# Fitting a minibinder to a bacterial DUF2442 protein

How can one small binder satisfy a surface that mixes oily side chains with acids and exposed backbone? Nonpolar groups favor burial, while polar groups need a partner to replace the water they lose. That is the problem posed by this bacterial DUF2442 domain-containing protein. All structures and effects below come from computation, not from experiments.

Target: MLTEGAVINVVGAEYLHNYMLKVSFSDGAARVIDFGAFLSKSFHPQIRRYLDKSKFITFSVENGDLVWGECDLCFPVADLYENNIC

Starting binder: SNSRVYRAANGEVSLDRFERVFYELVVRYGDAPREELARKIRERFSELGIPLSEEMVERLIRRVKFALLALLAGIYNPIGRMAEEILDRLQAAQ

Computed backbone of the complex, before any changes:
């Protein structure tokens, strides 16, 4: 549970398997997050492309954010931290 | 909580007002070319009296474009959480 008003950054992300990443945060916490439900619930092609695992694993950490593509996926950090992406 | 405000040179910017500006950027300019969106972001934040770093402009671009995509997909509305996080970051930078 994030402290209200806290600024938390993503500091790392590690692919595990399927659509699961271990995401590390600037407060020392880490979360295993399953993106599969978000990706599979959408009919939008810009989201569904990431069901292709070769594209899914192209995530990067940019200035405290977990990012896919240039601007395709960029969840609020608090939603990653609380596993609240659906 | 209701205590979230940004103290700009021309008055306070409430979370609600900030969220409305962010929502406008998402729905009106979320699919615009990156350079046009950056310009609109700077314009709207200048009107609010909020200075932006290059890093914050890039962060806003990513959030605006993802928020539009998420809204169009109909699964997930990140706008409220994004507005809170951005306001917190702006306050921390003061």
């Amino acid at each position: 549970m994030l402290t209200e008003g806290a600024v938390i950054n993503v500091v790392g992300a590690e692919y595990l398997h399927n659509y699961m990443l271990k995401v590390s945060f600037s407060d020392g916490a880490a979360r295993v997050i399953d993106f599969g439900a978000f990706l599979s619930k959408s009919f939008h092609p810009q989201i569904r492309r990431y069901l292709d695992k070769s594209k899914f694993i192209t995530f990067s950490v940019e200035n405290g954010d977990l990012v896919w593509g240039e601007c395709d996926l960029c969840f609020p950090v608090a939603d990653l931290y609380e596993n609240n992406i659906c | 909580s209701n205590s979230r405000v940004y103290r700009a040179a021309n008055g306070e910017v409430s979370l609600d007002r900030f969220e409305r500006v962010f929502y406008e950027l998402v729905v009106r300019y979320g699919d615009a070319p990156r350079e046009e969106l950056a310009r609109k972001i700077r314009e709207r934040f200048s009107e609010l009296g909020i200075p932006l770093s290059e890093e914050m402009v890039e962060r806003l671009i990513r959030r605006v474009k993802f928020a539009l995509l998420a809204l169009l997909a109909g699964i997930y509305n990140p706008i409220g959480r994004m507005a809170e996080e951005i306001l917190d970051r702006l306050q921390a930078a003061q």

Each round changes the incumbent, the best binder so far. Residues belong to the binder unless marked as the target's.

## Round 1

What follows from A73M, I75K, Y76E and E85Q? A73 and I75 sit by target S42, loop residue Y76 lies against target F38 and F75, and E85 hydrogen-bonds to target backbone.

Result: The set is expected to hurt badly, and no reliable pose emerges. Glutamate at 76 probably suits neither the target's rings nor its nearby D79.

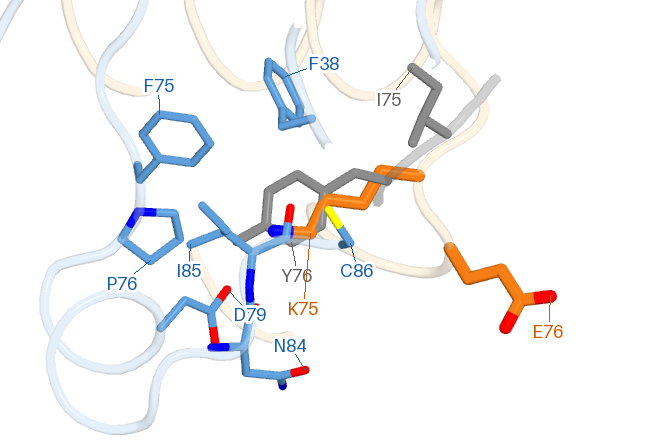
Y76E and I75K are overlaid on the earlier pose near target F38, F75 and D79, with old side chains gray, new ones orange and target residues blue. Only one of the repeated predictions is pictured each time, with dashes for its possible hydrogen bonds; the text follows the consensus of the predictions, so the two can differ.

## Round 2

Do S1G and M82F matter? S1 grazes target E4, and M82, in helix 4, rests on target P76.

Result: They are predicted to be harmless, and the incumbent stays. F82 also reaches target F75, without evident benefit.

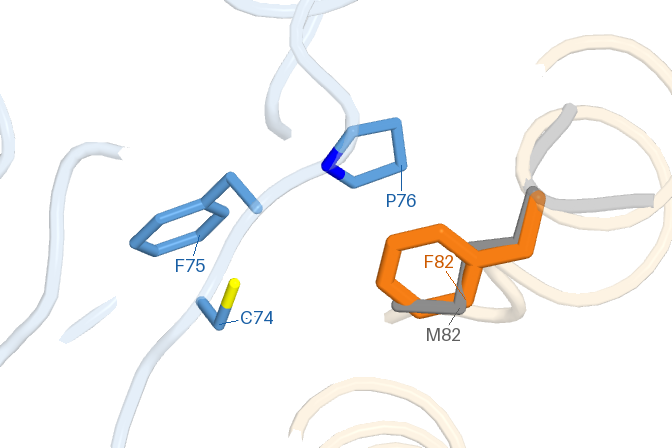
M82F is shown with target C74, F75 and P76.

## Round 3

How do E55L, R59E, I75L and D88H fare? E55 touches target N63, R59 pairs with target D65, I75 meets target K41 and S42, and D88 touches target G5.

Result: They are expected to hurt. E59 puts like charges together at target D65, which may contribute, and R62 loses its salt bridge there.

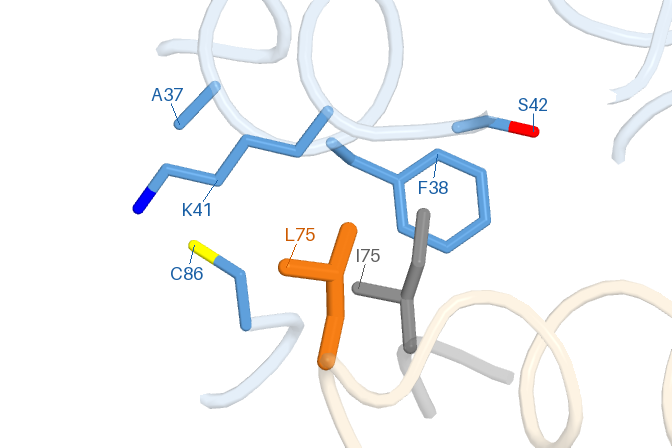
I75L is shown with target F38, K41 and S42.

## Round 4

What about L69I, P78V, E85R and D88R? L69 lies against target H44, Q46 and I47, P78 against target P76, and D88 against target G5. E85 bonds to the backbone of target V77 and A78.

Result: The prediction is very harmful. Both arginines find target acids, but the backbone bonds at 85 and the contact at 78 vanish, suggesting that salt bridges cannot replace close fit.

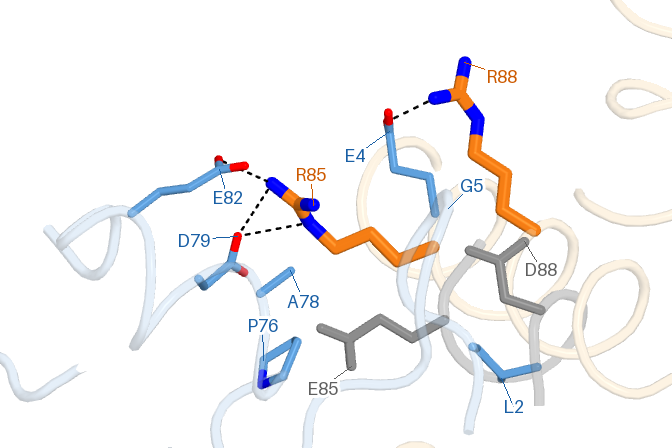
E85R and D88R are shown with target E4, D79 and E82.

## Round 5

What do E55M, K65Q, F66Y and L72I do in helix 3? E55, K65 and L72 meet target N63, C71 and H44, respectively. F66 nestles among target F38, L73, C74 and F75.

Result: They are expected to hurt greatly. Y66 loses both target rings, perhaps because its hydroxyl fits poorly, and the other three positions lose steady contact.

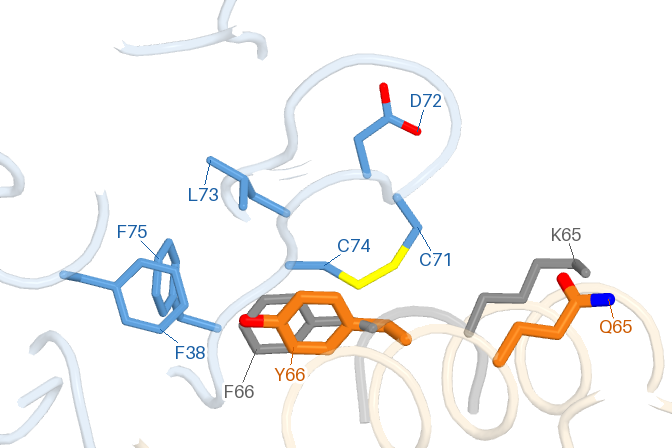
F66Y and K65Q are shown with target F38, C71 and F75.

## Round 6

How does the pair R34H and I75L compare? R34, in helix 2, forms a salt bridge with target E70, and I75 touches target K41 and S42.

Result: It is predicted to be harmful. The bridge disappears, and although L75 reaches target F38, neighboring Y76 loses much of its packing. Either loss could matter.

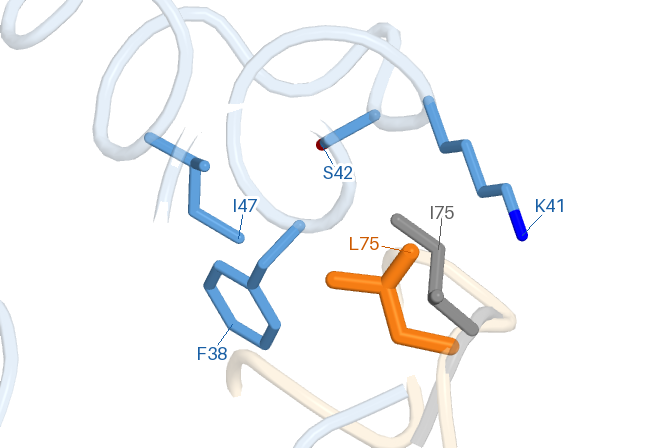
I75L is shown beside target F38, K41 and S42.

## Round 7

What happens with L69W and R89Q? L69 covers target H44, Q46 and I47, while R89 touches target V7 and hydrogen-bonds to target I8 and N9.

Result: Both together are predicted to be harmless, leaving the incumbent in place. W69 keeps target H44 and Q46. Q89 drops the hydrogen bonds, which therefore seem dispensable.

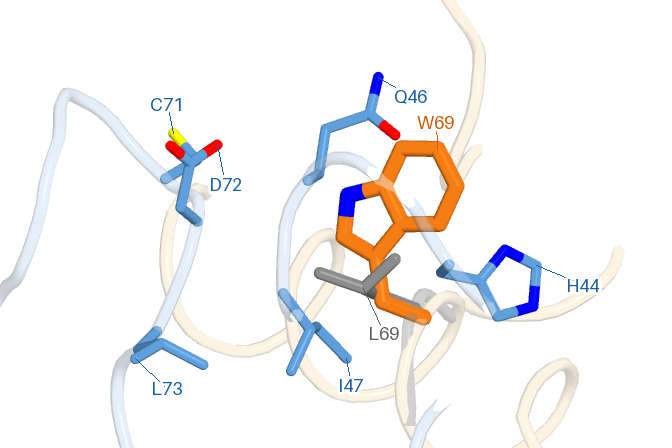
L69W is shown with target H44, Q46 and I47.

## Round 8

And S1N, E55S, R63Y and R89Q? S1, E55 and R89 lie by target E4, N63 and V7, respectively, and R63 pairs with target D65.

Result: Little change is expected, so the incumbent remains. Y63 hydrogen-bonds to target D65 and touches target C74, plausibly offsetting the lost salt bridge.

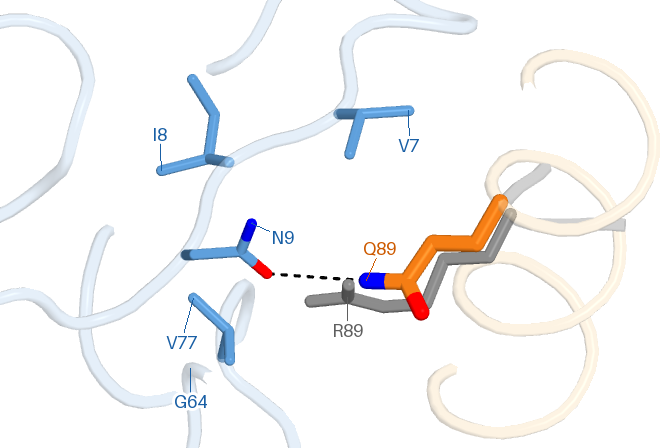
R89Q is shown with target V7, I8 and N9.

## Round 9

Where do I61F, L69M, P78A and E85R lead? I61 grazes target C71, L69 covers target I47, and P78 and E85 both meet target P76.

Result: They are predicted to be very harmful, with no dependable pose. Positions 78 and 85 also changed in round 4, making them suspects.

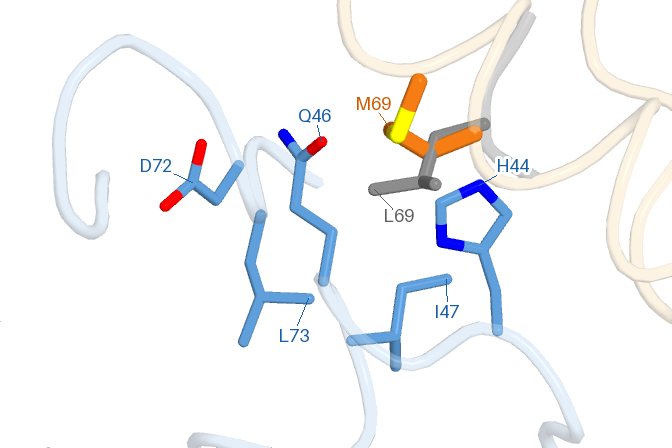
L69M is shown near target H44, Q46 and I47.

## Round 10

What is the effect of E55D and F66I? E55 touches target N63, and F66 fills the patch between target F38 and F75.

Result: The pair is expected to hurt severely, and placement becomes uncertain. Since position 55 tolerated serine, losing the flat ring is the likelier cause.

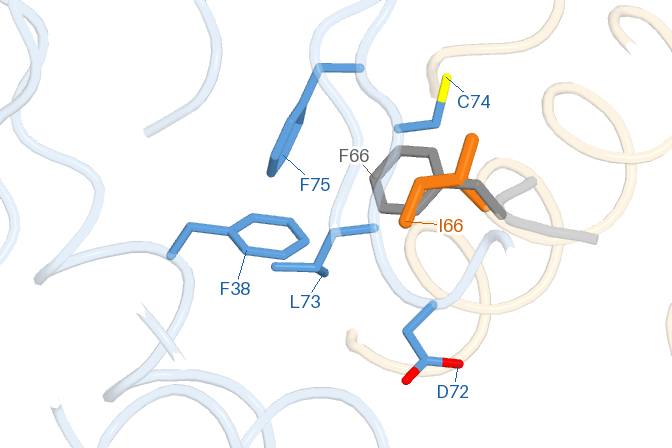
F66I is shown with target F38, L73 and F75.

## Round 11

How do E55H, R63N, F66Y and R81L perform? E55 meets target N63, and F66 the aromatic patch. R63 pairs with target D65, and R81 with target D79 and E82.

Result: Heavy harm is predicted. H55 gains a hydrogen bond, but those salt bridges disappear and Y66 again misses target F38. The blame may be shared.

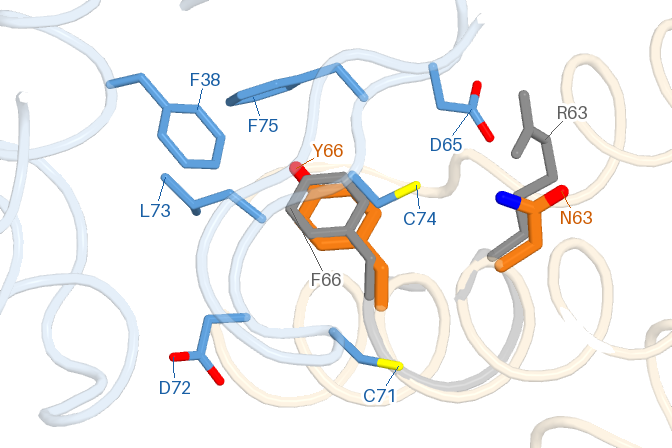
F66Y and R63N are shown with target F38, D65 and F75.

## Round 12

What comes of S1Y, A73N, P78A and R89V? S1 and A73 brush target E4 and S42, respectively, while P78 rests on target P76 and R89 on target V7.

Result: They are expected to hurt considerably. N73 hydrogen-bonds to target S42, but the binder shifts and the other three lose contact. Proline's rigidity may matter at 78.

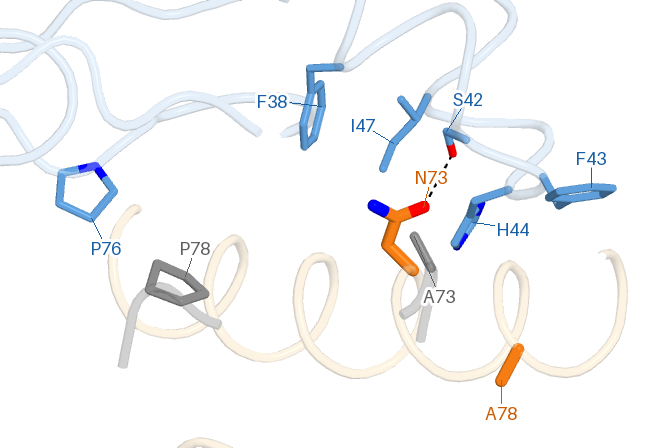
A73N and P78A are shown with target S42, I47 and P76.

## Round 13

What do R59A and M82H bring? R59 engages target D65 and the backbone of target N63, and M82 rests on target P76.

Result: The pair is predicted to be helpful and becomes the incumbent. H82 keeps its packing and hydrogen-bonds to the backbone of target C74, while R89 now pairs with target D65. Either change could be responsible.

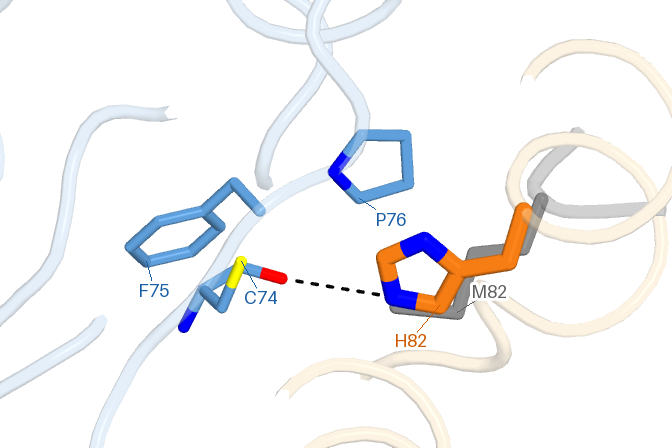
M82H is shown with target C74, F75 and P76.

## Round 14

How about A73N and Y76W? A73 skims target S42, H44 and I47. Y76 lies against target F38, F75 and I85 and hydrogen-bonds to target D79.

Result: They are predicted to be harmless, but are not kept. N73 bonds to target S42 and F43, while W76 preserves aromatic packing and bonds to target N84. The added contacts bring no evident gain.

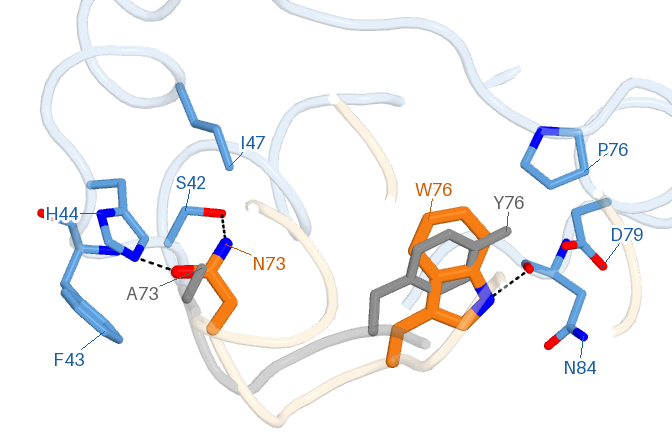
Y76W and A73N are shown with target S42, F43, D79 and N84.

## Round 15

What results from F66V, Y76I, P78T and R89D? F66 and Y76 share target F38 and F75, P78 meets target P76, and R89 pairs with target D65.

Result: They are expected to hurt sharply, leaving no credible pose. Smaller branched side chains probably cover the patch poorly, and D89 may repel target D65.

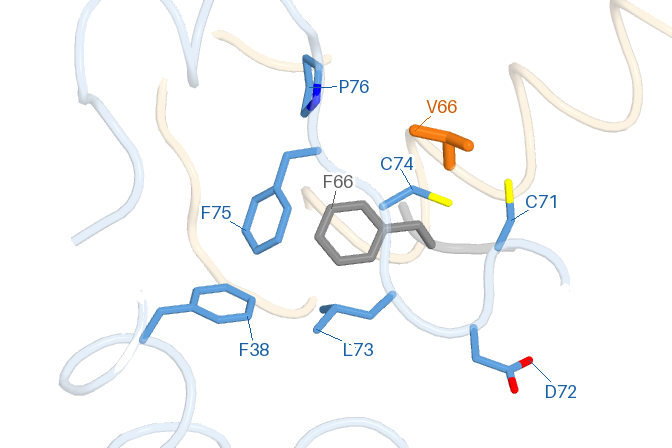
F66V is shown with target F38, L73 and F75.

## Round 16

And F66Y, R81Y, D88N and R89E? F66 occupies the aromatic patch, D88 grazes target V7, and R81 and R89 pair with target acids.

Result: These are predicted to be very harmful, and no pose is trustworthy. Removing positive charge from an acidic site may compound a poor fit at 66.

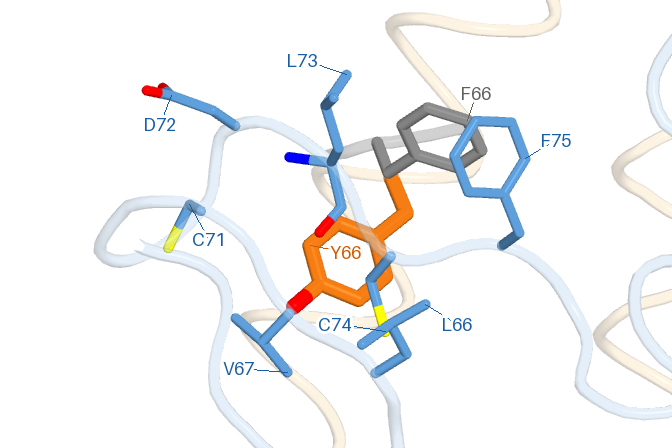
F66Y is overlaid on the earlier pose near target L73, C74 and F75.

## Round 17

How do S1F, R4K, F66V and Y76I compare? S1 has no lasting contact, R4 pairs with target E4, and F66 and Y76 cover target F38 and F75.

Result: They are expected to hurt badly, with no convincing pose. As in round 15, losing both rings is the likely reason.

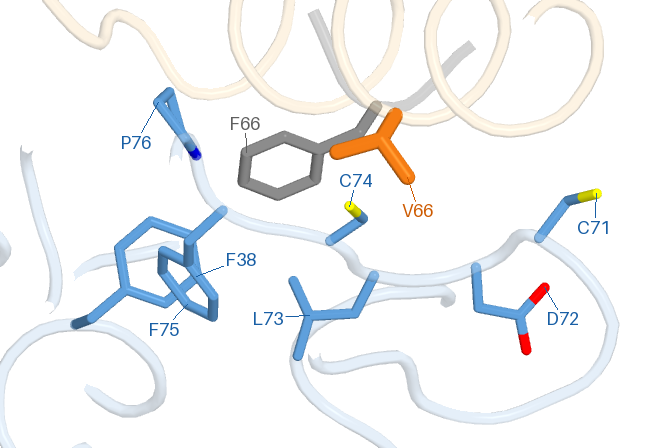
F66V is shown beside target F38, C74 and F75.

## Round 18

What do R7Q, R63K, A73D and H82F do? R7 has no stable contact, R63 pairs with target D65, A73 skims target S42 and H44, and H82 bonds to the backbone of target C74.

Result: The set is expected to help and becomes the incumbent. K63 keeps the salt bridge, and F82 trades its hydrogen bond for contact with target F75. D73 hydrogen-bonds to target S42, H44 and the F43 backbone, a plausible but unisolated source of the gain.

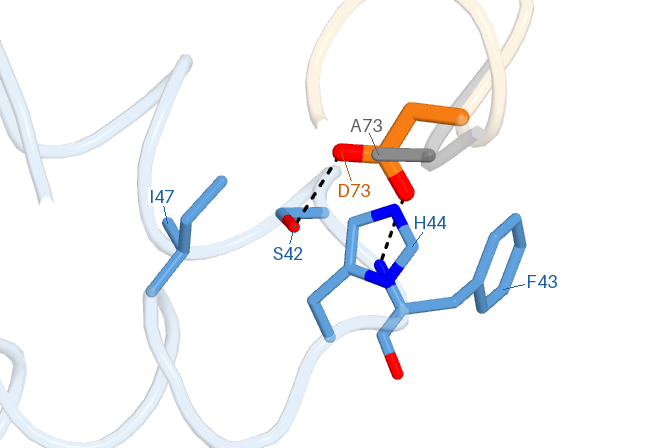
A73D is shown with target S42, F43, H44 and I47.

## What this target wants

The best design comes from round 18 and carries R7Q, R59A, R63K, A73D and M82F. It is predicted to improve on the start, with a confidently modelled interface.

Final binder: SNSRVYQAANGEVSLDRFERVFYELVVRYGDAPREELARKIRERFSELGIPLSEEMVEALIRKVKFALLALLDGIYNPIGRFAEEILDRLQAAQ

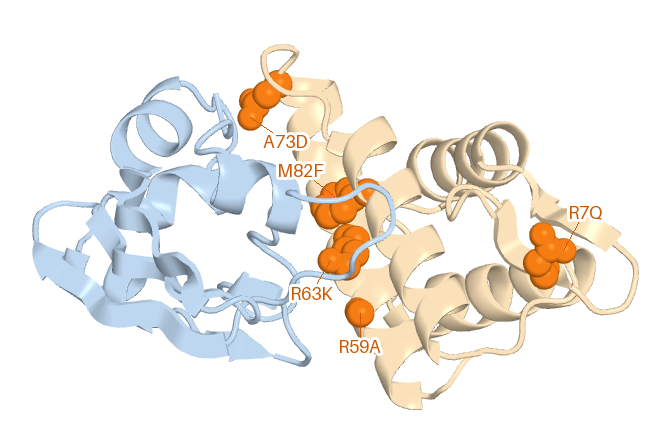
The final complex shows the target in pale blue, the binder in pale orange and side chains that differ from the start as orange spheres.

Most changes came in groups, so these preferences are inferences. The predictions favor phenylalanine at 66 and a large aromatic at 76, over the target's patch around F38 and F75. They also favor keeping I75, P78 and the backbone-bonding E85, with positive side chains at 63 and 81 facing target D65, D79 and E82. Aspartate suits 73 beside the target's S42 loop, while 69 and 82 accept several bulky side chains.

The predictions argue against tyrosine or branched aliphatics at 66, losing the ring at 76, and adding acids at 59 or 89 near target D65.